# Fitting a nanobody to a bacterial TfoX/Sxy family protein

An arginine projected from one strand of the target, a bacterial TfoX/Sxy family protein, placing a positive charge beside a patch of methionine and aromatic side chains. A 119-residue nanobody was modelled against this surface. All structures and outcomes here were computed, and none was measured at the bench.

Target sequence: MNDLLAGLPALTHRRMFGAYGLYSAGRFFAIIDDGTLYLKADEALKEEFKEAGSIVFSYPMKDGEVATLNYWSLPEEALEDHELAKVWALKSIAIANPPKKR

Starting binder: QVQLQESGGGLVQAGGSLRLSCAASGSTDDINFVGWYRQAPGKLRELVAAILGGVILGYADSVKGRFTISRDNAKNTVYLQMNSLKAEDTAVYYCNADASGEYVVLQYWGQGTQVTVSS

Predicted starting complex, target first:
Amino acid sequence: MNDLLAGLPALTHRRMFGAYGLYSAGRFFAIIDDGTLYLKADEALKEEFKEAGSIVFSYPMKDGEVATLNYWSLPEEALEDHELAKVWALKSIAIANPPKKR
Amino acid sequence: QVQLQESGGGLVQAGGSLRLSCAASGSTDDINFVGWYRQAPGKLRELVAAILGGVILGYADSVKGRFTISRDNAKNTVYLQMNSLKAEDTAVYYCNADASGEYVVLQYWGQGTQVTVSS
Repeated sequence: MNDLLAGLPALTHRRMFGAYGLYSAGRFFAIIDDGTLYLKADEALKEEFKEAGSIVFSYPMKDGEVATLNYWSLPEEALEDHELAKVWALKSIAIANPPKKR
Repeated sequence: QVQLQESGGGLVQAGGSLRLSCAASGSTDDINFVGWYRQAPGKLRELVAAILGGVILGYADSVKGRFTISRDNAKNTVYLQMNSLKAEDTAVYYCNADASGEYVVLQYWGQGTQVTVSS
């Protein structure tokens, strides 16, 4: 996972139980959960993920309900293609909210 | 700048309940992860529950089924509902948040609220 995203600017992470949140230059853009990388999307980018065969990050809740976040799995063709993986990651970084100035 | 303020701690009998609140103020739109940690005397601080947006990321095994984390975005407040409290839950409880800064990740901690569970 880290090798796949090597070269992104200021890549850092935060671990929360079995999940990791990823930042690039302070922008929160991805989650790693159970070994799967999920990338942040907006309404337009999620359609690109869907067309690539990606699945949405979901979390089971009580009573069988499922909660989702608009984060989508890295397409399989990018799992062995570092340059394509960076293309997807940079799209997600670009839509992440920029830090607000004081 | 984000400020976090915990409240709701106190002394409670074993088997009782408390609800902790973590109220966030300041630049709260930049907050990503929020977690509740606790630290008992002489022990390392441990993560108890975590939430990202509206999605619960998990609980420590020692509190599963007894504690529930939730978030009220309108009030910028994260809650920890603690039921069926045990003596081993006695600790200072801290709220922690990660926020996006300019080219950095900023972490904020509250001052802590004491929870004491008596037998």

Numbering runs sequentially along each chain and follows no antibody scheme. At the start, the target's Arg14 met binder Phe33, Tyr37, Asn96 and Asp98. The binder's CDR2 loop covered hydrophobic target residues including Met16, Phe28 and Ile31, while CDR3 ran beside target Tyr23, Ala25 and Gly26. Each variant was built on and compared with the reference, meaning the best design so far.

## 1. p.Phe33Tyr and p.Tyr59Phe

Computationally, the binder carrying p.Phe33Tyr and p.Tyr59Phe bound comparably to the reference, which stayed in place. Binder Tyr33 still rested against target Arg14 and Met16, though it lost Gly21 and Phe28. Binder position 59 only grazed target Phe17 with either ring. Both substitutions kept an aromatic side chain, which may explain the tolerance.

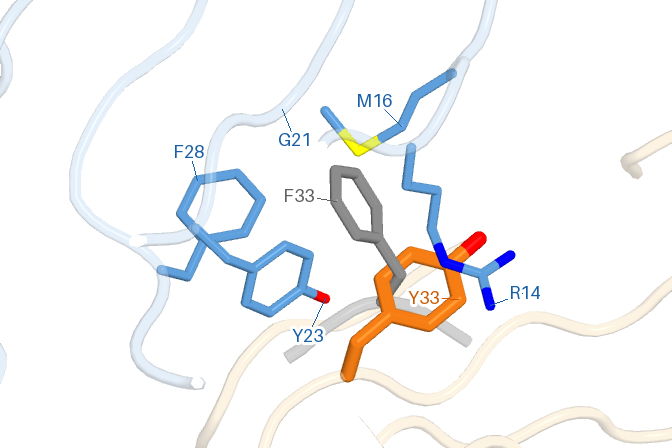
Binder p.Phe33Tyr is shown with the old side chain gray, the new one orange, and target residues including Arg14, Met16 and Phe28 blue. In every panel, a dashed line is a polar contact in that particular model; the discussion ignores those that don't recur across predictions.

## 2. p.Asn32Ser, p.Leu57Pro and p.Asp98Arg

With p.Asn32Ser, p.Leu57Pro and p.Asp98Arg, the predicted interface was worse than the reference's. No reliable pose emerged, leaving only the old contacts as clues. Binder Asn32 had hydrogen-bonded to target Tyr23, Leu57 had touched target Met16, and Asp98 had formed a salt bridge with target Arg14. Setting arginine against arginine was one plausible cost among several.

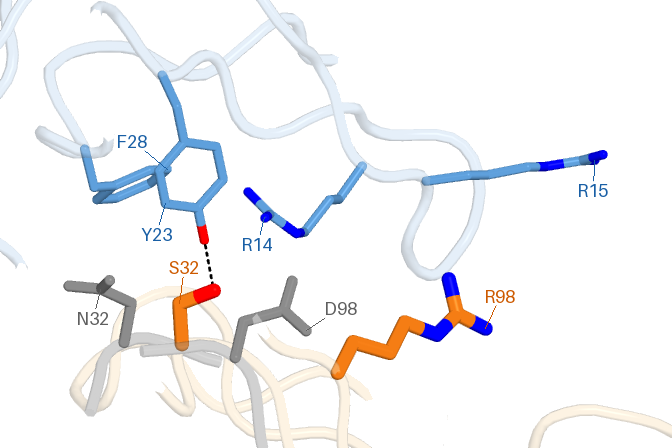
Binder p.Asn32Ser and p.Asp98Arg appear with target Arg14, Tyr23 and Phe28.

## 3. p.Asp30Tyr and p.Val105Ser

When the binder took on p.Asp30Tyr and p.Val105Ser, its predicted engagement was impaired. Its placement became uncertain. Binder Asp30 had only skimmed target Pro98 and Lys100, whereas Val105 had leaned on target Tyr23, a ring that a small polar serine would probably cover less well.

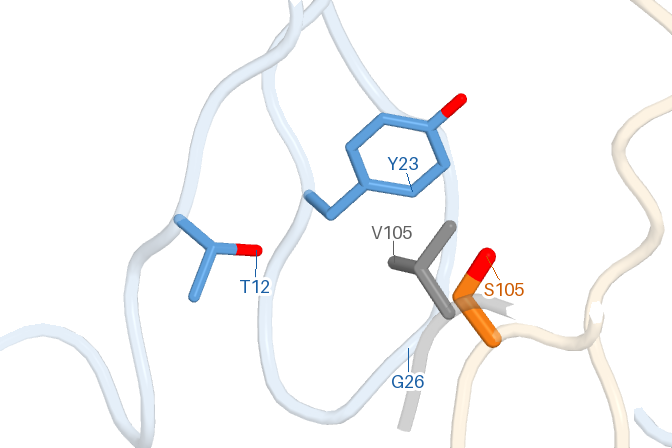
Binder p.Val105Ser appears with target Thr12, Tyr23 and Gly26.

## 4. p.Ala99Gly and p.Gln107Glu

Together, p.Ala99Gly and p.Gln107Glu weakened predicted affinity. In CDR3, Ala99 had made only marginal contact with target Tyr23, as had Gln107 with target Arg14. The variant gave no dependable pose, and those faint contacts did not explain the loss.

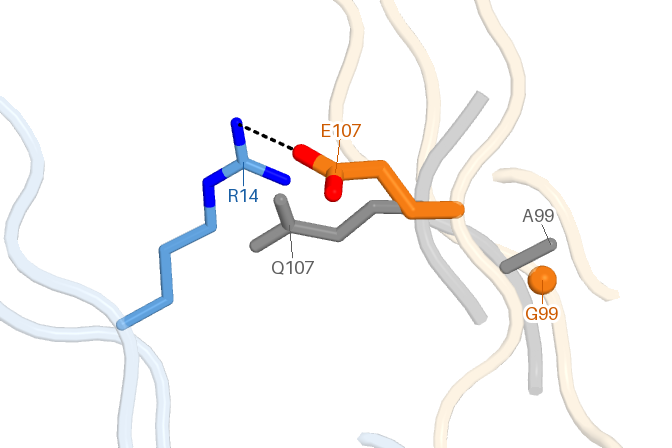
Binder p.Gln107Glu and p.Ala99Gly are drawn with target Arg14.

## 5. p.Gly53Leu, p.Ser100Asp and p.Tyr103Asp

Applying p.Gly53Leu, p.Ser100Asp and p.Tyr103Asp yielded a far tighter predicted binder, which became the reference. In CDR2, Gly53 had lacked a steady partner, but Leu53 reached target Phe28, Leu69 and Tyr71, although neighbouring binder Leu52 gave up Leu69.

In CDR3, Ser100 had hydrogen-bonded to the backbone of target Gly26. Asp100 instead bonded to that of target Phe28 and lay against the positively charged Arg27. Binder Asp103 lost the tyrosine's packing against target Ala25 but kept the backbone hydrogen bond. Binder Gly101 gained a backbone bond to target Gly26, and binder Glu102 a salt bridge to target Lys100. Both hydrophobic burial and polar pairing may have helped, but their shares could not be separated.

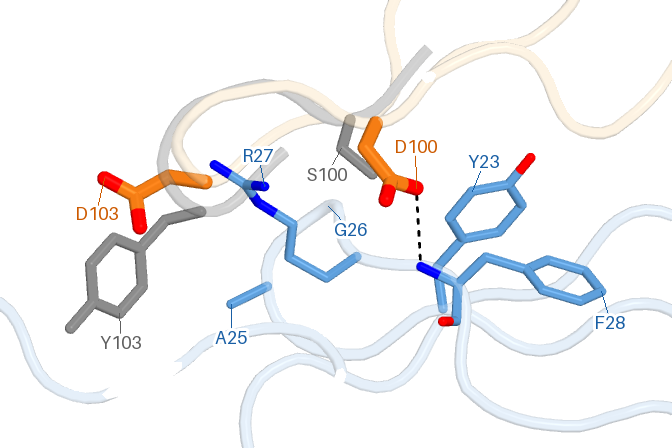
Binder p.Ser100Asp and p.Tyr103Asp appear with target Ala25, Gly26, Arg27 and Phe28.

## 6. p.Gly58Tyr and p.Val104Ile

The verdict on p.Gly58Tyr and p.Val104Ile was much poorer predicted binding. The binder could not be placed with confidence. Its Gly58 had just brushed target Phe17, and its Val104 target Ala25 and Gly26. Light contact need not mean spare room, and the larger side chains may have caused crowding.

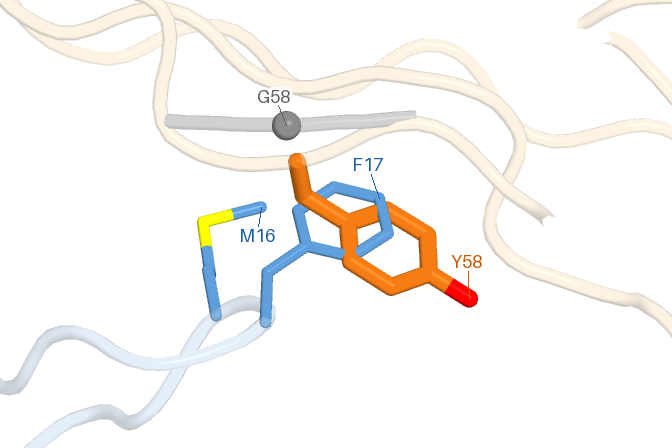
Binder p.Gly58Tyr is laid onto the reference pose beside target Met16 and Phe17.

## 7. p.Phe33Leu and p.Gly101Arg

Computationally, the binder carrying p.Phe33Leu and p.Gly101Arg bound far less well than the reference. No trustworthy pose was found. Binder Phe33 had pressed against target Arg14 and Met16, while the backbone of Gly101 had hydrogen-bonded to target Gly26 and Arg27. Glycine permits backbone angles that other residues resist, so replacing it may have distorted CDR3.

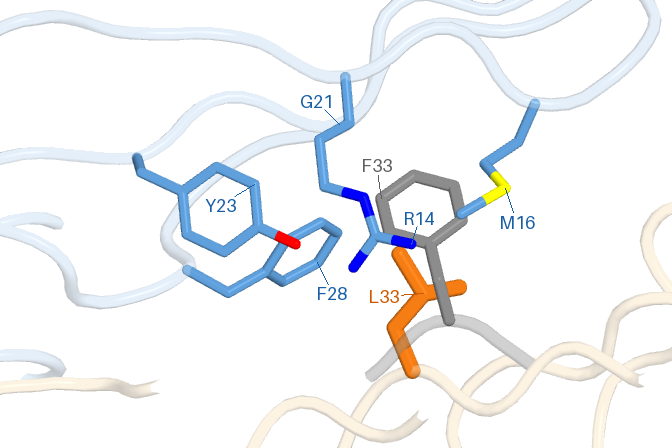
Binder p.Phe33Leu appears with target Arg14, Met16 and Phe28.

## 8. p.Asn32Met and p.Val55Ile

The modelled interface for p.Asn32Met and p.Val55Ile was worse than the reference's. Binder Met32 lacked asparagine's hydrogen bond to target Tyr23 and settled against Phe28, Ile31 and Leu69. Binder Ile55 kept target Phe57 and Tyr59 but lost Leu69. The pose shifted, and binder Leu52 left target Phe28 and Ile31, suggesting that the new hydrophobic contacts displaced existing ones.

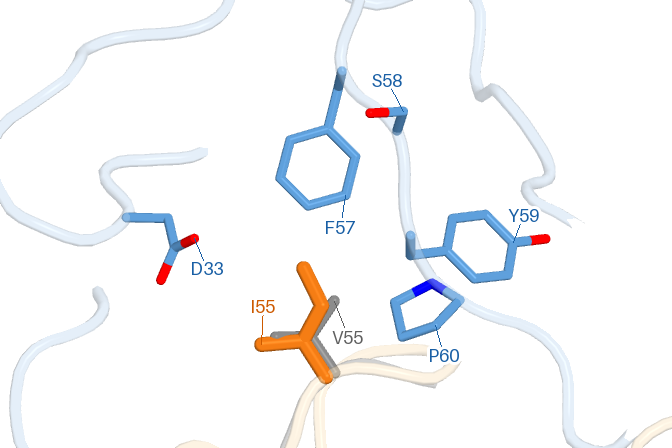
Binder p.Val55Ile appears with target Phe57 and Tyr59, with the old binder laid onto the new pose.

## 9. p.Leu52His, p.Leu53Pro and p.Gln107Glu

Once the binder took on p.Leu52His, p.Leu53Pro and p.Gln107Glu, its expected engagement was severely impaired, and its pose was unresolved. The two CDR2 leucines had together covered target Phe28, Ile31, Leu69 and Tyr71, while Gln107 had scarcely reached target Arg14. A polar histidine and a backbone-constraining proline probably suited that hydrophobic patch poorly.

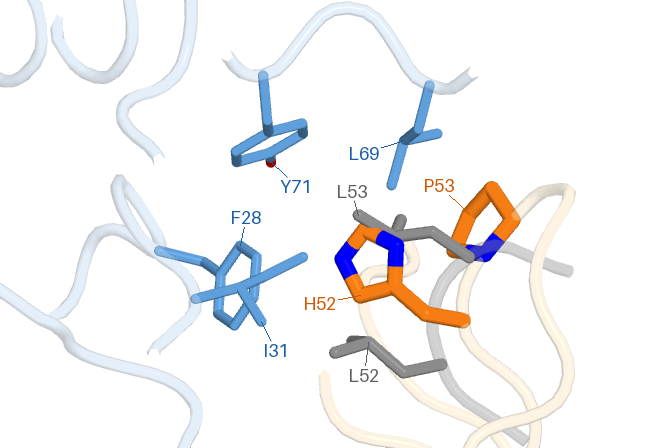
Binder p.Leu52His and p.Leu53Pro appear with target Phe28, Ile31, Leu69 and Tyr71.

## 10. p.Ala99Trp and p.Gly101Trp

The pair p.Ala99Trp and p.Gly101Trp greatly weakened predicted affinity and left no convincing pose. Binder Ala99 had lightly touched target Gly26, with which binder Gly101 had paired backbone to backbone. Two bulky indole rings may have prevented so close an approach.

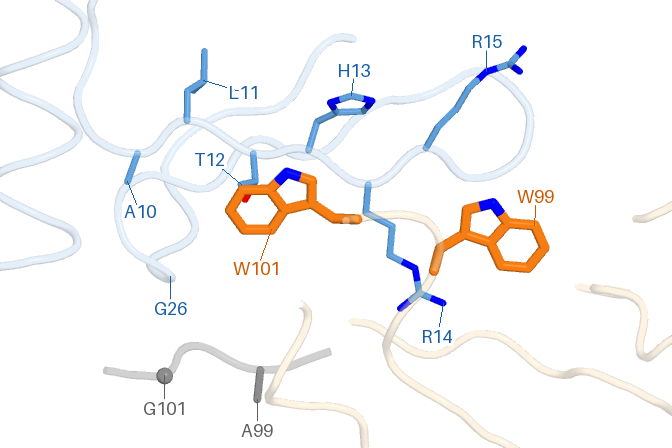
Binder p.Gly101Trp and p.Ala99Trp are laid onto the reference pose with target Thr12, Arg14 and Gly26.

## 11. p.Leu57Trp and p.Asp98Trp

Introducing p.Leu57Trp and p.Asp98Trp yielded a tighter predicted binder, and both were carried into the new reference. In CDR2, Leu57 had reached only target Met16, whereas Trp57 also spread over Ala19, Ile31, Asp33 and Phe57. In CDR3, Trp98 traded the salt bridge with target Arg14 for packing across Thr12, His13, Arg14 and Tyr23. Broader coverage plausibly outweighed the lost charge pair, though a joint gain did not show that both substitutions helped.

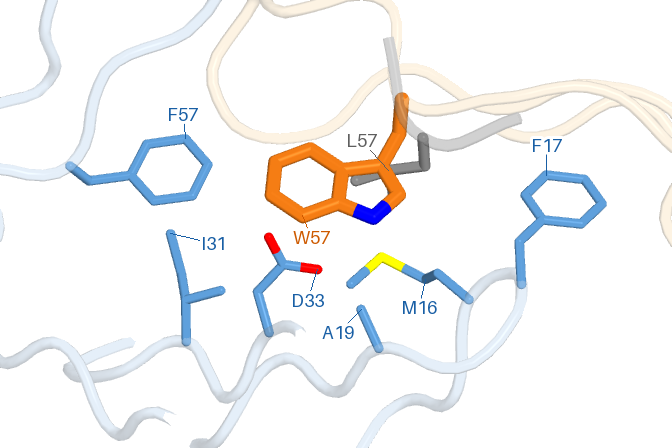
Binder p.Leu57Trp appears with target Met16, Ala19, Ile31, Asp33 and Phe57.

## 12. p.Asn32Phe and p.Val105Trp

For p.Asn32Phe and p.Val105Trp, the result was far poorer computed binding, with no settled pose. Binder Asn32 and Val105 had both contacted target Tyr23, the former through a hydrogen bond. Phenylalanine could not supply that bond, and two large rings probably overfilled the space.

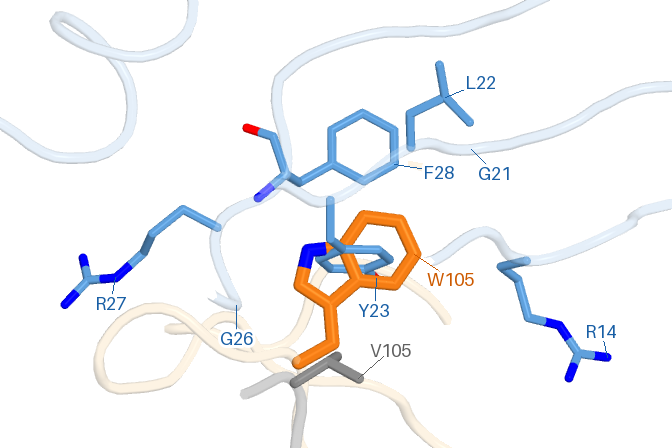
Binder p.Val105Trp is laid onto the reference pose near target Tyr23, Gly26 and Phe28.

## 13. p.Asp30Gly and p.Trp98Asp

Computationally, the binder carrying p.Asp30Gly and p.Trp98Asp bound better than the reference and replaced it. Binder position 98 gave up tryptophan's broad packing and recovered its salt bridge with target Arg14. Position 30, in CDR1, had no steady target contact before or after, though glycine might have relaxed the loop. This suggested, without isolating it, that binder Trp57 had driven the gain in variant 11.

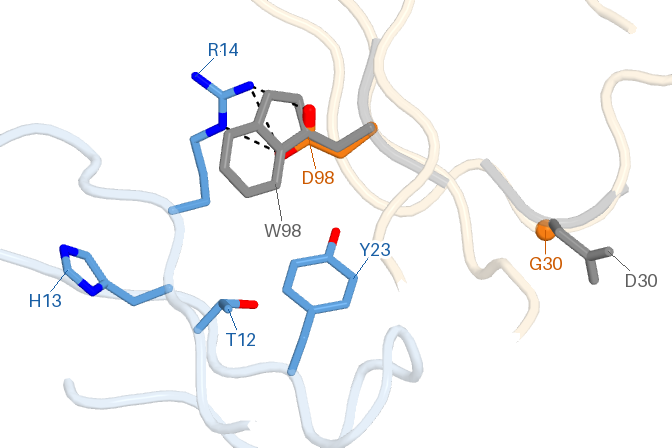
Binder p.Trp98Asp and p.Asp30Gly appear with target Thr12, His13, Arg14 and Tyr23.

## 14. p.Asn32Gln and p.Asn96Asp

The predicted interface with p.Asn32Gln and p.Asn96Asp was worse than the reference's. The longer binder Gln32 exchanged the hydrogen bond to target Tyr23 for bonds to the backbone of Gly26 and Phe28. Binder Asp96 turned a hydrogen bond with target Arg14 into a salt bridge. These attractive-looking contacts did not explain the decline, although burying another charge near binder Asp98 may have been costly.

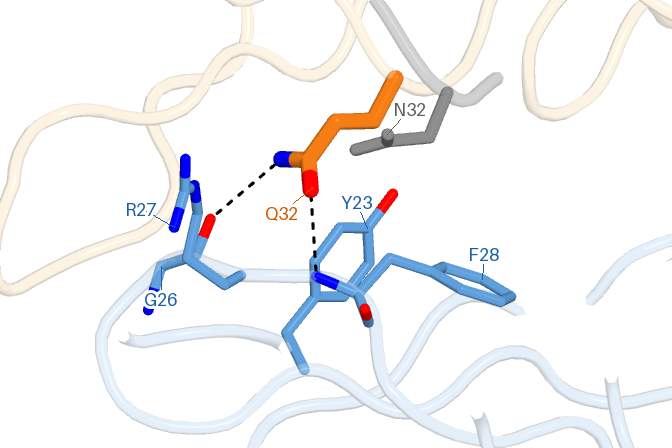
Binder p.Asn32Gln appears with target Tyr23, Gly26, Arg27 and Phe28.

## 15. p.Gly58Tyr and p.Asp100Glu

When the binder acquired p.Gly58Tyr and p.Asp100Glu, its modelled engagement was sharply impaired. Binder Glu100 kept aspartate's contacts and added target Gly26. Binder Tyr58 lay against target Met16, Phe17 and Ala19, where glycine had hardly touched Phe17, but binder Trp57 lost target Ala19, Ile31 and Asp33. The tyrosine may have competed with its neighbour for space.

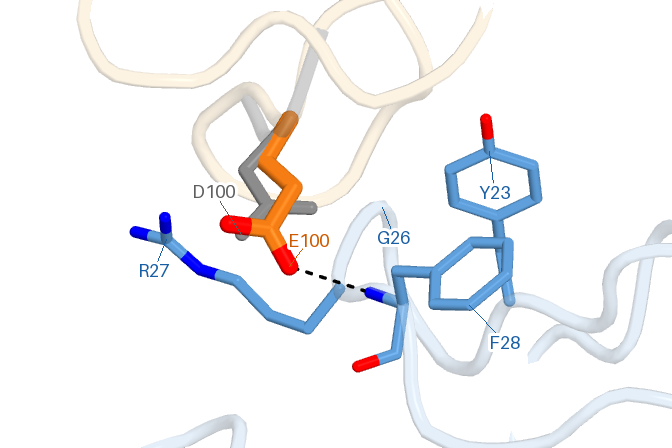
Binder p.Asp100Glu appears with target Gly26, Arg27 and Phe28.

## 16. p.Asn32Glu and p.Phe33Leu

Combining p.Asn32Glu and p.Phe33Leu weakened predicted affinity. Binder Glu32 kept target Tyr23 and Phe28, and Leu33 kept target Arg14 and Met16, while binder Val105 lost target Gly26. So small a change in contacts explained little. A partly buried charge or the missing aromatic face could have contributed.

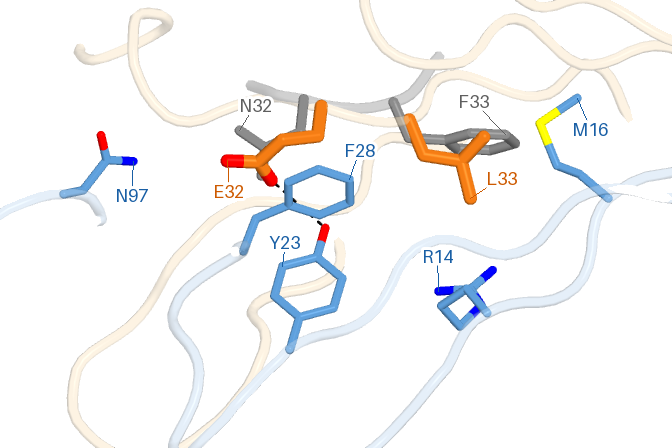
Binder p.Asn32Glu and p.Phe33Leu appear with target Arg14, Met16, Tyr23 and Phe28.

## What the target wanted from a binder

Variant 13 was the best design overall, with far better predicted binding than the start. It carried p.Asp30Gly, p.Gly53Leu, p.Leu57Trp, p.Ser100Asp and p.Tyr103Asp, with Asp98 restored.

Final binder: QVQLQESGGGLVQAGGSLRLSCAASGSTDGINFVGWYRQAPGKLRELVAAILLGVIWGYADSVKGRFTISRDNAKNTVYLQMNSLKAEDTAVYYCNADADGEDVVLQYWGQGTQVTVSS

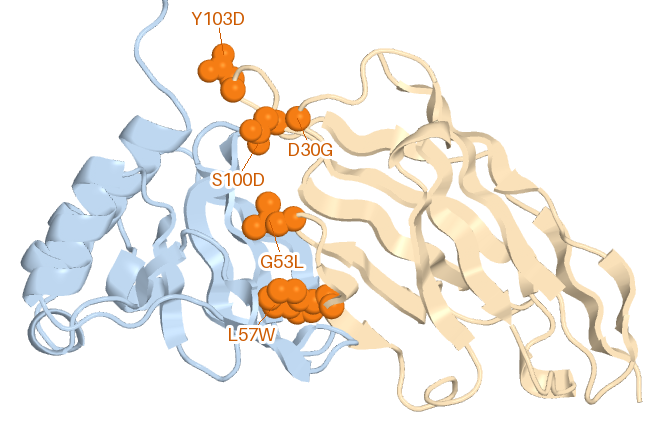
The final complex shows the target in pale blue and the binder in pale orange, with side chains that differ from the start as orange spheres.

The predictions favored a hydrophobic CDR2, with Leu52 and Leu53 over target Phe28 and Ile31, Val55 against target Tyr59 and Leu69, and a broad Trp57 reaching from target Met16 to Phe57. Around target Arg14, they favored an aromatic residue at binder position 33, neutral hydrogen-bonding partners at 37 and 96, and aspartate at 98. Target Tyr23 was best served by the binder's compact Asn32 and Val105. Along target Ala25 to Phe28, the preferred CDR3 used Asp100, Gly101 and Asp103 to hydrogen-bond to the backbone, while its Glu102 paired with target Lys100.

Because substitutions came in groups, these preferences remained inferences. The predictions disfavored designs that replaced binder Asn32, put bulk at Gly58 or Gly101, placed a positive charge opposite target Arg14, or exchanged the CDR2 leucines for histidine or proline. They favored added bulk where it covered more hydrophobic surface while leaving the neighbouring contacts largely intact.